Side-chain swaps in an antibody Fv against Ubiquitin-related modifier 1

The binder covers a hydrophobic stretch of β-sheet on fungal Ubiquitin-related modifier 1, together with nearby charged residues, a glycine-containing loop and the C-terminal tail.

Target: MTDSIPIAVEFTGGLELLFSNQRKHQVALPASNPEGTPSTVGYLVKWLCENLIKDPRKEMFVLDDSVRPGILVLINDADWELEGEEKYELQANDEIVFVSTLHGG

Starting Fv: VH: QVQLQQSGPRLVRPSQTLSLTCAISGDSISNILAIWSWIRQSPSRGLEWLGRTLKQSKWYNDYAVSVKSRITVNPDTSRNQFTLQLNSVTPEDTALYYCARTEIILSERELILSYWGQGTLVTVSS VL: QSALTQPASVSGSPGQSITISCTGTSSDIGLLDYVSWYQQHPDKAPKVLLYEVSKRASGVSSRFSGSKSGNTASLTISGLQAEDQADYHCSSQDLDYGKVFGGGTKLTVL

Modelled complex:
Amino acid sequence: MTDSIPIAVEFTGGLELLFSNQRKHQVALPASNPEGTPSTVGYLVKWLCENLIKDPRKEMFVLDDSVRPGILVLINDADWELEGEEKYELQANDEIVFVSTLHGG
Amino acid sequence: QVQLQQSGPRLVRPSQTLSLTCAISGDSISNILAIWSWIRQSPSRGLEWLGRTLKQSKWYNDYAVSVKSRITVNPDTSRNQFTLQLNSVTPEDTALYYCARTEIILSERELILSYWGQGTLVTVSS
Amino acid sequence: QSALTQPASVSGSPGQSITISCTGTSSDIGLLDYVSWYQQHPDKAPKVLLYEVSKRASGVSSRFSGSKSGNTASLTISGLQAEDQADYHCSSQDLDYGKVFGGGTKLTVL
Repeated sequence: MTDSIPIAVEFTGGLELLFSNQRKHQVALPASNPEGTPSTVGYLVKWLCENLIKDPRKEMFVLDDSVRPGILVLINDADWELEGEEKYELQANDEIVFVSTLHGG
Repeated sequence: QVQLQQSGPRLVRPSQTLSLTCAISGDSISNILAIWSWIRQSPSRGLEWLGRTLKQSKWYNDYAVSVKSRITVNPDTSRNQFTLQLNSVTPEDTALYYCARTEIILSERELILSYWGQGTLVTVSS
Repeated sequence: QSALTQPASVSGSPGQSITISCTGTSSDIGLLDYVSWYQQHPDKAPKVLLYEVSKRASGVSSRFSGSKSGNTASLTISGLQAEDQADYHCSSQDLDYGKVFGGGTKLTVL
């Protein structure tokens, strides 16, 4: 029985600044959230904000309990919309990419 | 090859709405790895980013603070184009207007304006 | 308020090197390595030369190079040629104002 699953996480477009200016991270994510259900992308985002983030500007990554508008999320190279967004149940060695579109506006 | 073709009127009267269209060929406006922007250029302000639209789960728009109260950028998926509407124009809105595309390249960090339309000189005058 | 500062003009002779500066603030140029340079010939749209401070866009000559120190980015053009005569615009990301541009620099090749 494993208590964690390995997840590859990548930040770019300026988001890496929030995470020690490091683009790629290998994360050992709890296999279940505190409520005992399997960990999802939504839980991963919360976990990243609580455990990995090194910068107080969390609003550059999340807003209203969701990934900030203007951040592209890819699950294994697919738009997360195609995979169920926050509700996607993570699998070992999944590759999750967060791309901020820091742009004028 | 991606190409951006602009159209729209070149003369607009003060207080009216400036409307421009950017037609896309060689890519889809719904491409999640593309960002569609409007920029203008004038002698007094140089290049000025105005706003953008992009498709992720939903359509998102961002606008420059200087025009945020007057600007709308709309995608049109059926015609594969996007538009600029700038309300309540004054002579200070006289400029050369460009549409542009950014390609999101996952191995790169900065987002640049890599494809530009041909430009439309819009004069705001009585 | 968020505009980047460039000299209005610079000039040089064929074969020489010139440098164009672009000064911003700690919230744009000083914050991230997201500095780009665009070349614009008369009656043409801008074309990207450099991005991420020093990376050359595809097809751009190695005569174009870039650097950054503090809140100032620099474009250097070595071995000046007549076709380098153009306007040059720097650009960066500002966390509050988004994409910002410098006022542009007219390069004259004498």

All structures and binding outcomes here are predictions, with no experimental measurement behind them. Numbering runs sequentially along each chain and follows no antibody scheme. Binder residues carry VH or VL, and all others belong to the target. Each round modifies the working design, the best variant so far.

Round 1. VH I104L is predicted to be beneficial and enters the working design. This CDR-H3 side chain moves from L72 to L74 on the target's sheet, while the pose shifts and VH R109 gains a salt bridge to E10. Leucine branches farther from the backbone than isoleucine, which may suit this hydrophobic surface.

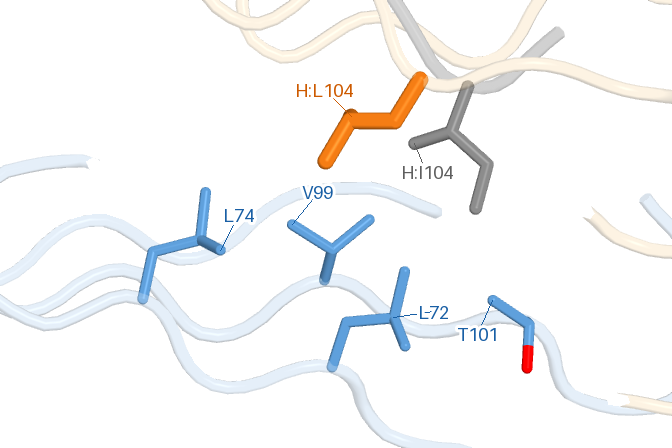
VH I104L near L72, L74, V99 and T101, with the old side chain gray, the new one orange and target residues blue. In every panel, a dashed line is a polar contact in that particular model; the text counts only contacts that most of the models share.

Round 2. The calculation strongly disfavors VL G98S, and the swap is dropped. The CDR-L3 glycine only grazes L102 and H103 in the tail, and with serine the complex cannot be modelled reliably. The loop may need glycine's small size or backbone freedom.

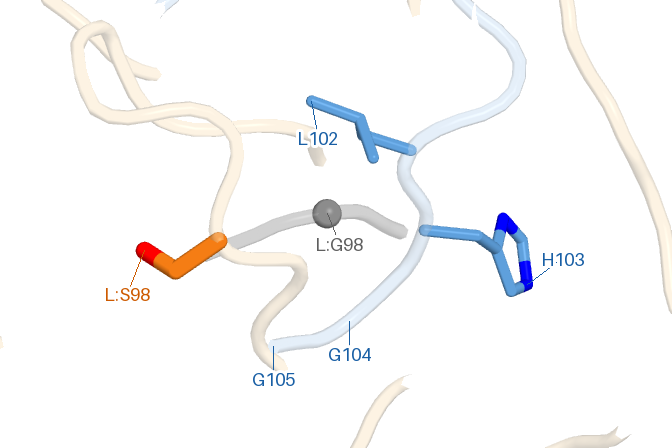
VL G98S beside target tail residues L102 to G105.

Round 3. VL G98E is expected to be a much weaker binder, so glycine stays. Its light contact with L102 and H103 again gives way to an uncertain pose. Since uncharged serine also fares badly, crowding or backbone strain is a likelier cause than charge.

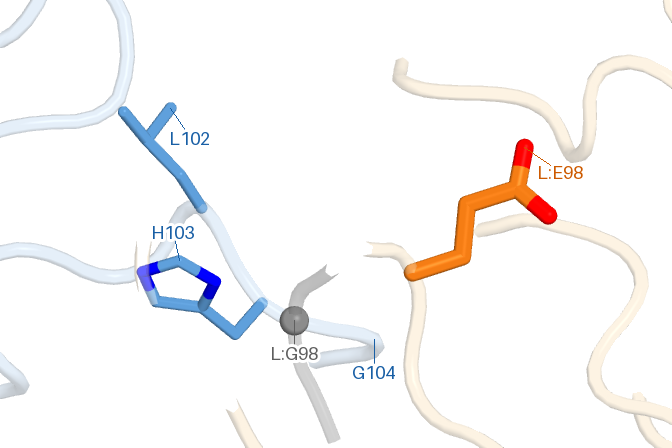
VL G98E beside target L102, H103 and G104.

Round 4. VH R109D is predicted to be highly deleterious and is discarded. The CDR-H3 arginine forms salt bridges with E10, D77 and E95 and lies against V97. Aspartate pairs with R23 but sits near E16, and in the shifted pose VH Q56 loses its hydrogen bonds to the target backbone. A negative charge probably suits this largely acidic area poorly.

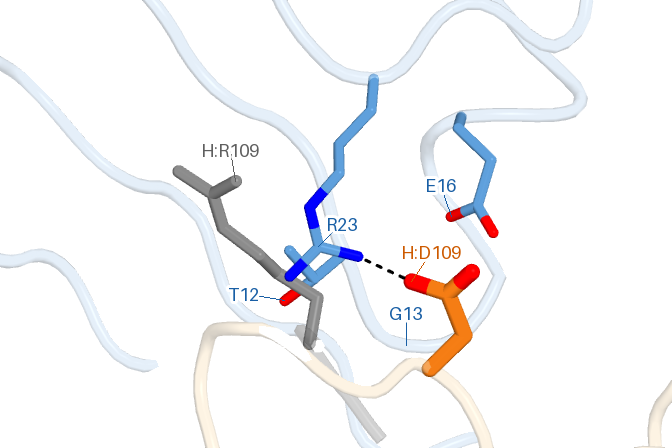
VH R109D near target T12, G13, E16 and R23, with the old binder laid onto the new pose.

Round 5. VH Q56Y/L106W/R109N with VL L95T is heavily disfavored by the calculation and set aside. Beforehand, VH Q56 hydrogen-bonds to the G70 and I71 backbone, VH L106 covers L74, VH R109 holds its salt bridges, and VL L95 meets L18 and M60. The variant has no dependable pose, and no single swap can be blamed.

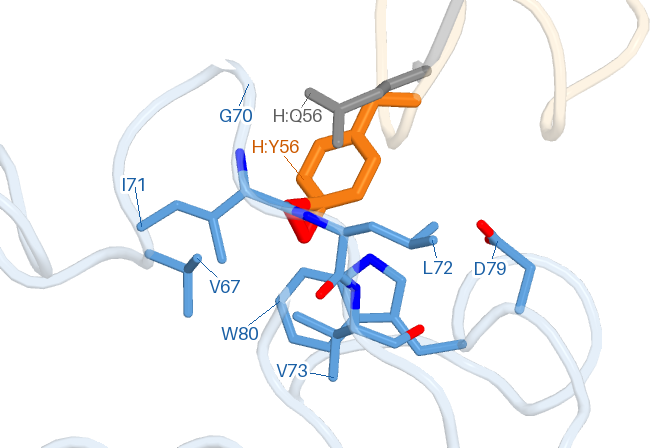
VH Q56Y among target residues including G70, I71, L72 and W80.

Round 6. VH Y60V is expected to give a stronger binder and is kept. Both side chains rest on P69 from CDR-H2, and elsewhere the VH R109 backbone loses a hydrogen bond to R23. A compact group may fit better against the proline, but the contacts do not explain the gain.

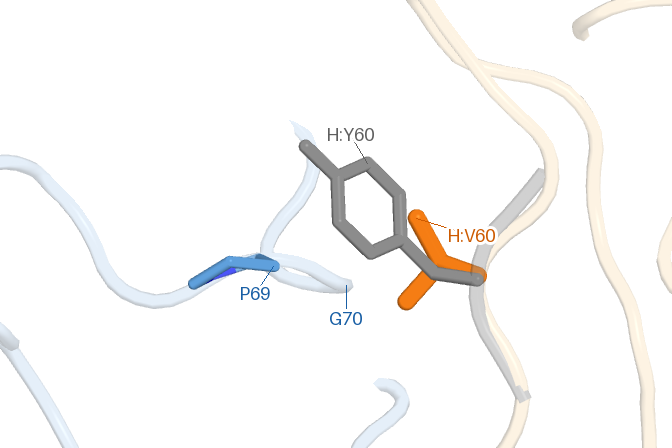
VH Y60V next to target P69 and G70.

Round 7. Combining VH T102A/R109K with VL Y34F/D96I is predicted to be severely deleterious, leaving the working design unchanged. Originally VH T102 brushes G105, VH R109 pairs with the acidic patch, VL Y34 hydrogen-bonds to E16 and the G13 backbone, and VL D96 pairs with R57. No trustworthy pose emerges afterward. Removing polar groups may contribute, though the swaps cannot be separated.

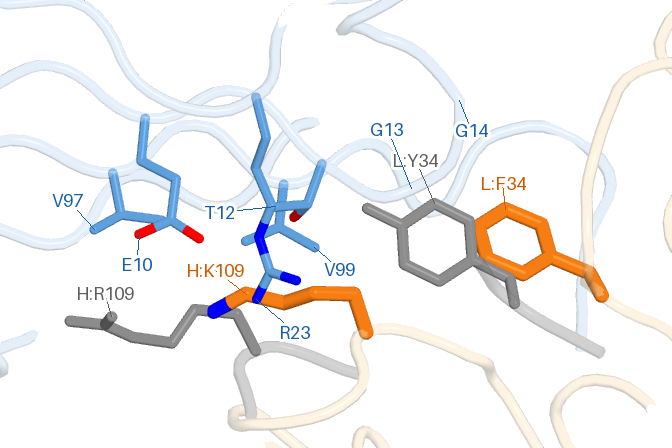
VH R109K and VL Y34F with target residues including E10, G13, R23 and V97.

Round 8. VH R109G is predicted to be neutral and is not adopted. Glycine gives up the salt bridges to E10, D77 and E95 and just reaches T12 and G13, while VH L104 gains packing on V99 and VH L111 on L102. Either the new contacts compensate, or the bridges add little after the cost of shedding water.

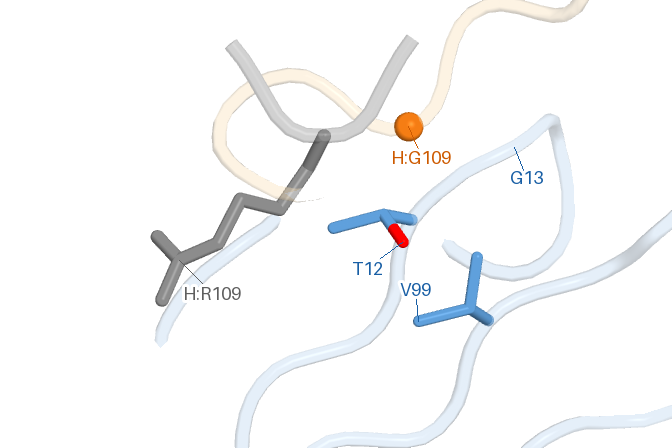
VH R109G near target T12, G13 and V99, with the old binder superposed on the new pose.

Round 9. A far weaker binder is expected from VL L95N, so leucine remains. It nestles against G14, L18 and M60 from CDR-L3, whereas the asparagine variant cannot be placed with confidence. A polar amide is probably a poor match for that nonpolar patch.

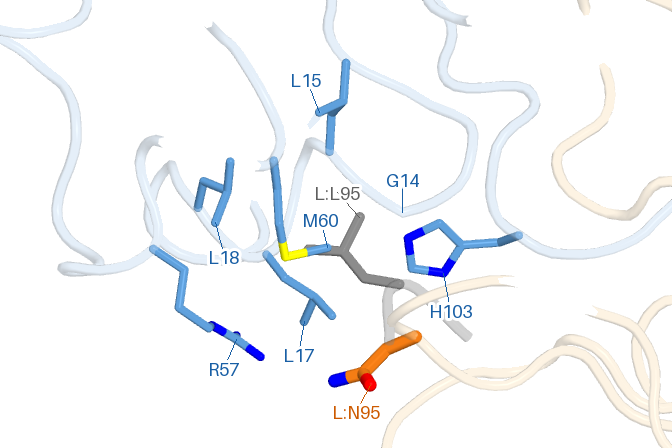
VL L95N among target residues including G14, L17, L18 and M60.

Round 10. VL G98Y is strongly disfavored by the calculation and dropped. Glycine skims H103, and tyrosine leaves the binding geometry unresolved. Small, acidic and aromatic replacements all fare badly, suggesting little tolerance for any side chain here.

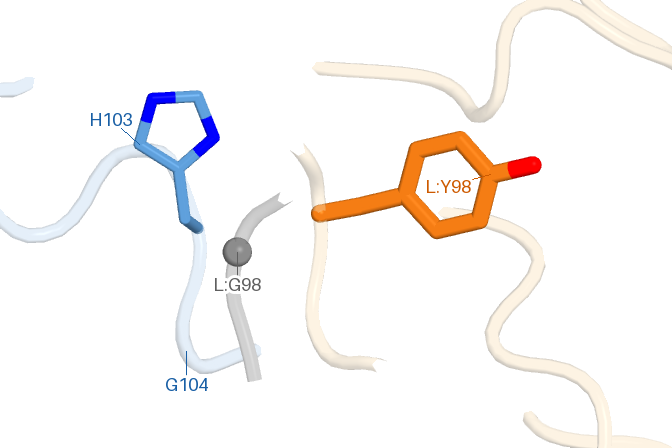
VL G98Y beside target H103 and G104.

Round 11. The calculation neither favors nor disfavors VH I35S/L111H with VL Y34H/K99N, and the set is left out. VH S35 loses its hold on T101, VH H111 keeps T101 but not V99 or G105, and VL N99 loses a backbone hydrogen bond to H103. VL H34 preserves the bonds to G13 and E16 and adds one to T12, while VL D96 gains a backbone bond to G105. Gains and losses may cancel.

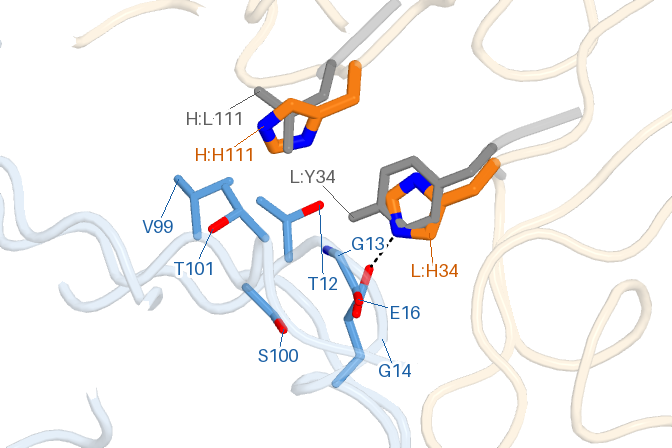
VL Y34H and VH L111H with target residues including T12, E16, V99 and T101.

Round 12. VH V60F is predicted to be deleterious, and valine stays. Phenylalanine also lies against P69, so the contacts offer little explanation. With both aromatics trailing valine, the position appears to prefer less bulk.

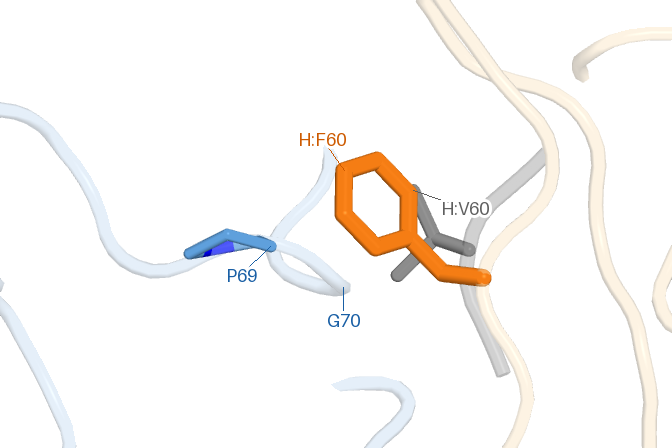
VH V60F next to target P69 and G70.

Round 13. VH I32R is favored by the calculation and carried forward. In CDR-H1, isoleucine merely leans on D79, whereas arginine forms salt bridges with D79 and E81. Matching the charge of this acidic edge is the likely benefit, perhaps helped by new packing of VH L104 on L72 and V99.

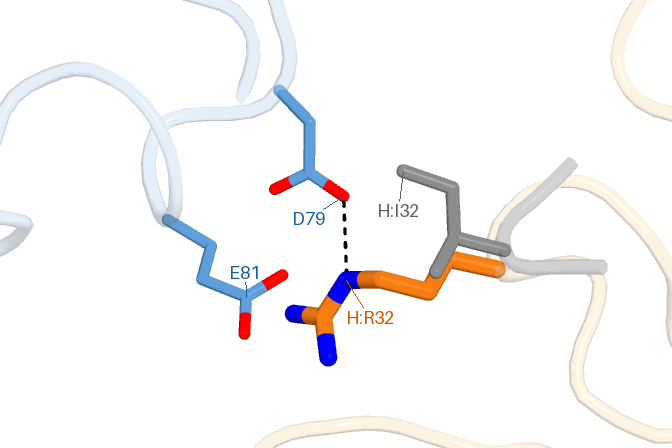
VH I32R with target D79 and E81.

Round 14. VH K58S is expected to bind about as well as the working design, which stands. Neither side chain makes a lasting target contact from this CDR-H2 position. Some hydrogen bonds to the tail backbone disappear elsewhere, at no evident cost.

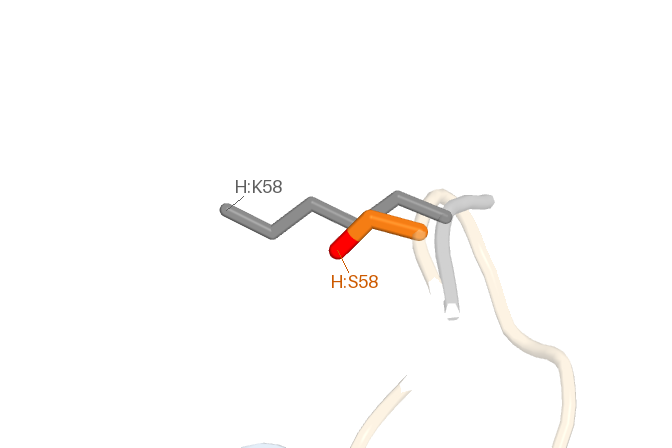
VH K58S, with no target residue near enough to draw.

Round 15. VH L104M/R109F with VL Q93G/D96Y is predicted to be neutral and is not retained. As the pose shifts, VH M104 leaves L72, L74 and V99, and VH F109 covers them in place of making salt bridges. VL G93 loses the hydrogen bond to G13, and VL Y96 trades bonds to R57 and G105 for packing on M60. Keeping the sheet covered from another position may explain the even result.

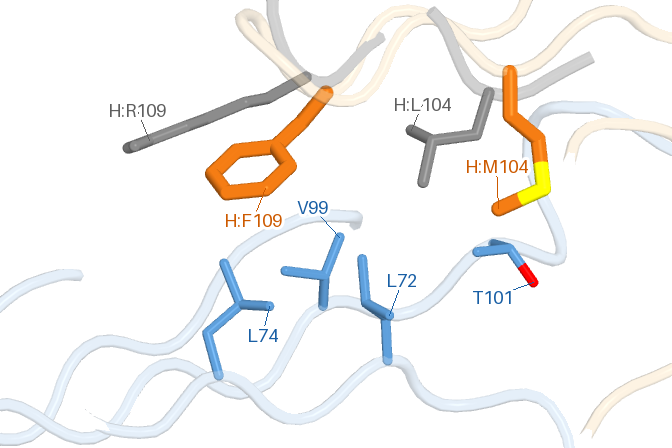
VH L104M/R109F near target L72, L74, V99 and T101, with the old binder overlaid on the new pose.

Round 16. VH R109K/E110A with VL D28N/L32F is expected to be a stronger binder and becomes the working design. In a shifted pose, VH K109 keeps D77 and V97, releases E10, E95 and R23, and adds packing on L74. VH A110 loses a salt bridge to R23, VL F32 keeps G14 and L17 while exchanging E16 for H103, and VL position 28 makes no stable contact either way. Better nonpolar packing is plausible, but no swap can be credited alone.

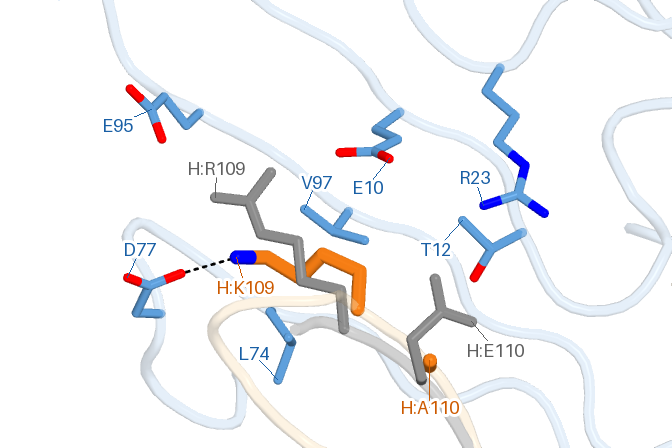
VH R109K/E110A with target residues including R23, L74, D77 and V97.

The best design overall comes from round 16 and carries VH I32R/Y60V/I104L/R109K/E110A with VL D28N/L32F. It is expected to be a much stronger binder than the start, and its interface is modelled with confidence.

Final Fv: VH: QVQLQQSGPRLVRPSQTLSLTCAISGDSISNRLAIWSWIRQSPSRGLEWLGRTLKQSKWVNDYAVSVKSRITVNPDTSRNQFTLQLNSVTPEDTALYYCARTELILSEKALILSYWGQGTLVTVSS VL: QSALTQPASVSGSPGQSITISCTGTSSNIGLFDYVSWYQQHPDKAPKVLLYEVSKRASGVSSRFSGSKSGNTASLTISGLQAEDQADYHCSSQDLDYGKVFGGGTKLTVL

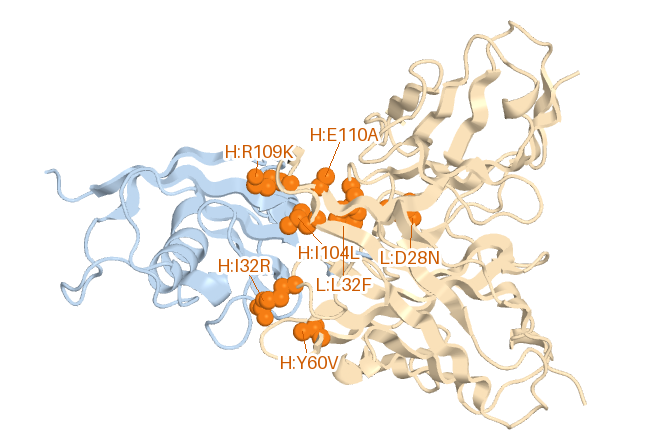
The whole final complex, with the target pale blue, the binder pale orange and side chains that differ from the start as orange spheres.

Against this target, the predictions favor hydrophobic cover over L72, L74 and V99, supplied here by VH L104, VH L106 and VH L111. At the edges they favor arginine at VH 32 facing D79 and E81, and a compact valine at VH 60 against P69. Lysine at VH 109 reaches D77, although the glycine result suggests that a positive charge there is optional. Near G13, E16 and L17, the favored design uses a hydrogen-bonding ring at VL 34 and nonpolar side chains at VL 31 and VL 32. The predictions argue against aspartate at VH 109, an aromatic at VH 60, a polar replacement for VL L95, and adding a side chain at VL G98 beside the target's tail.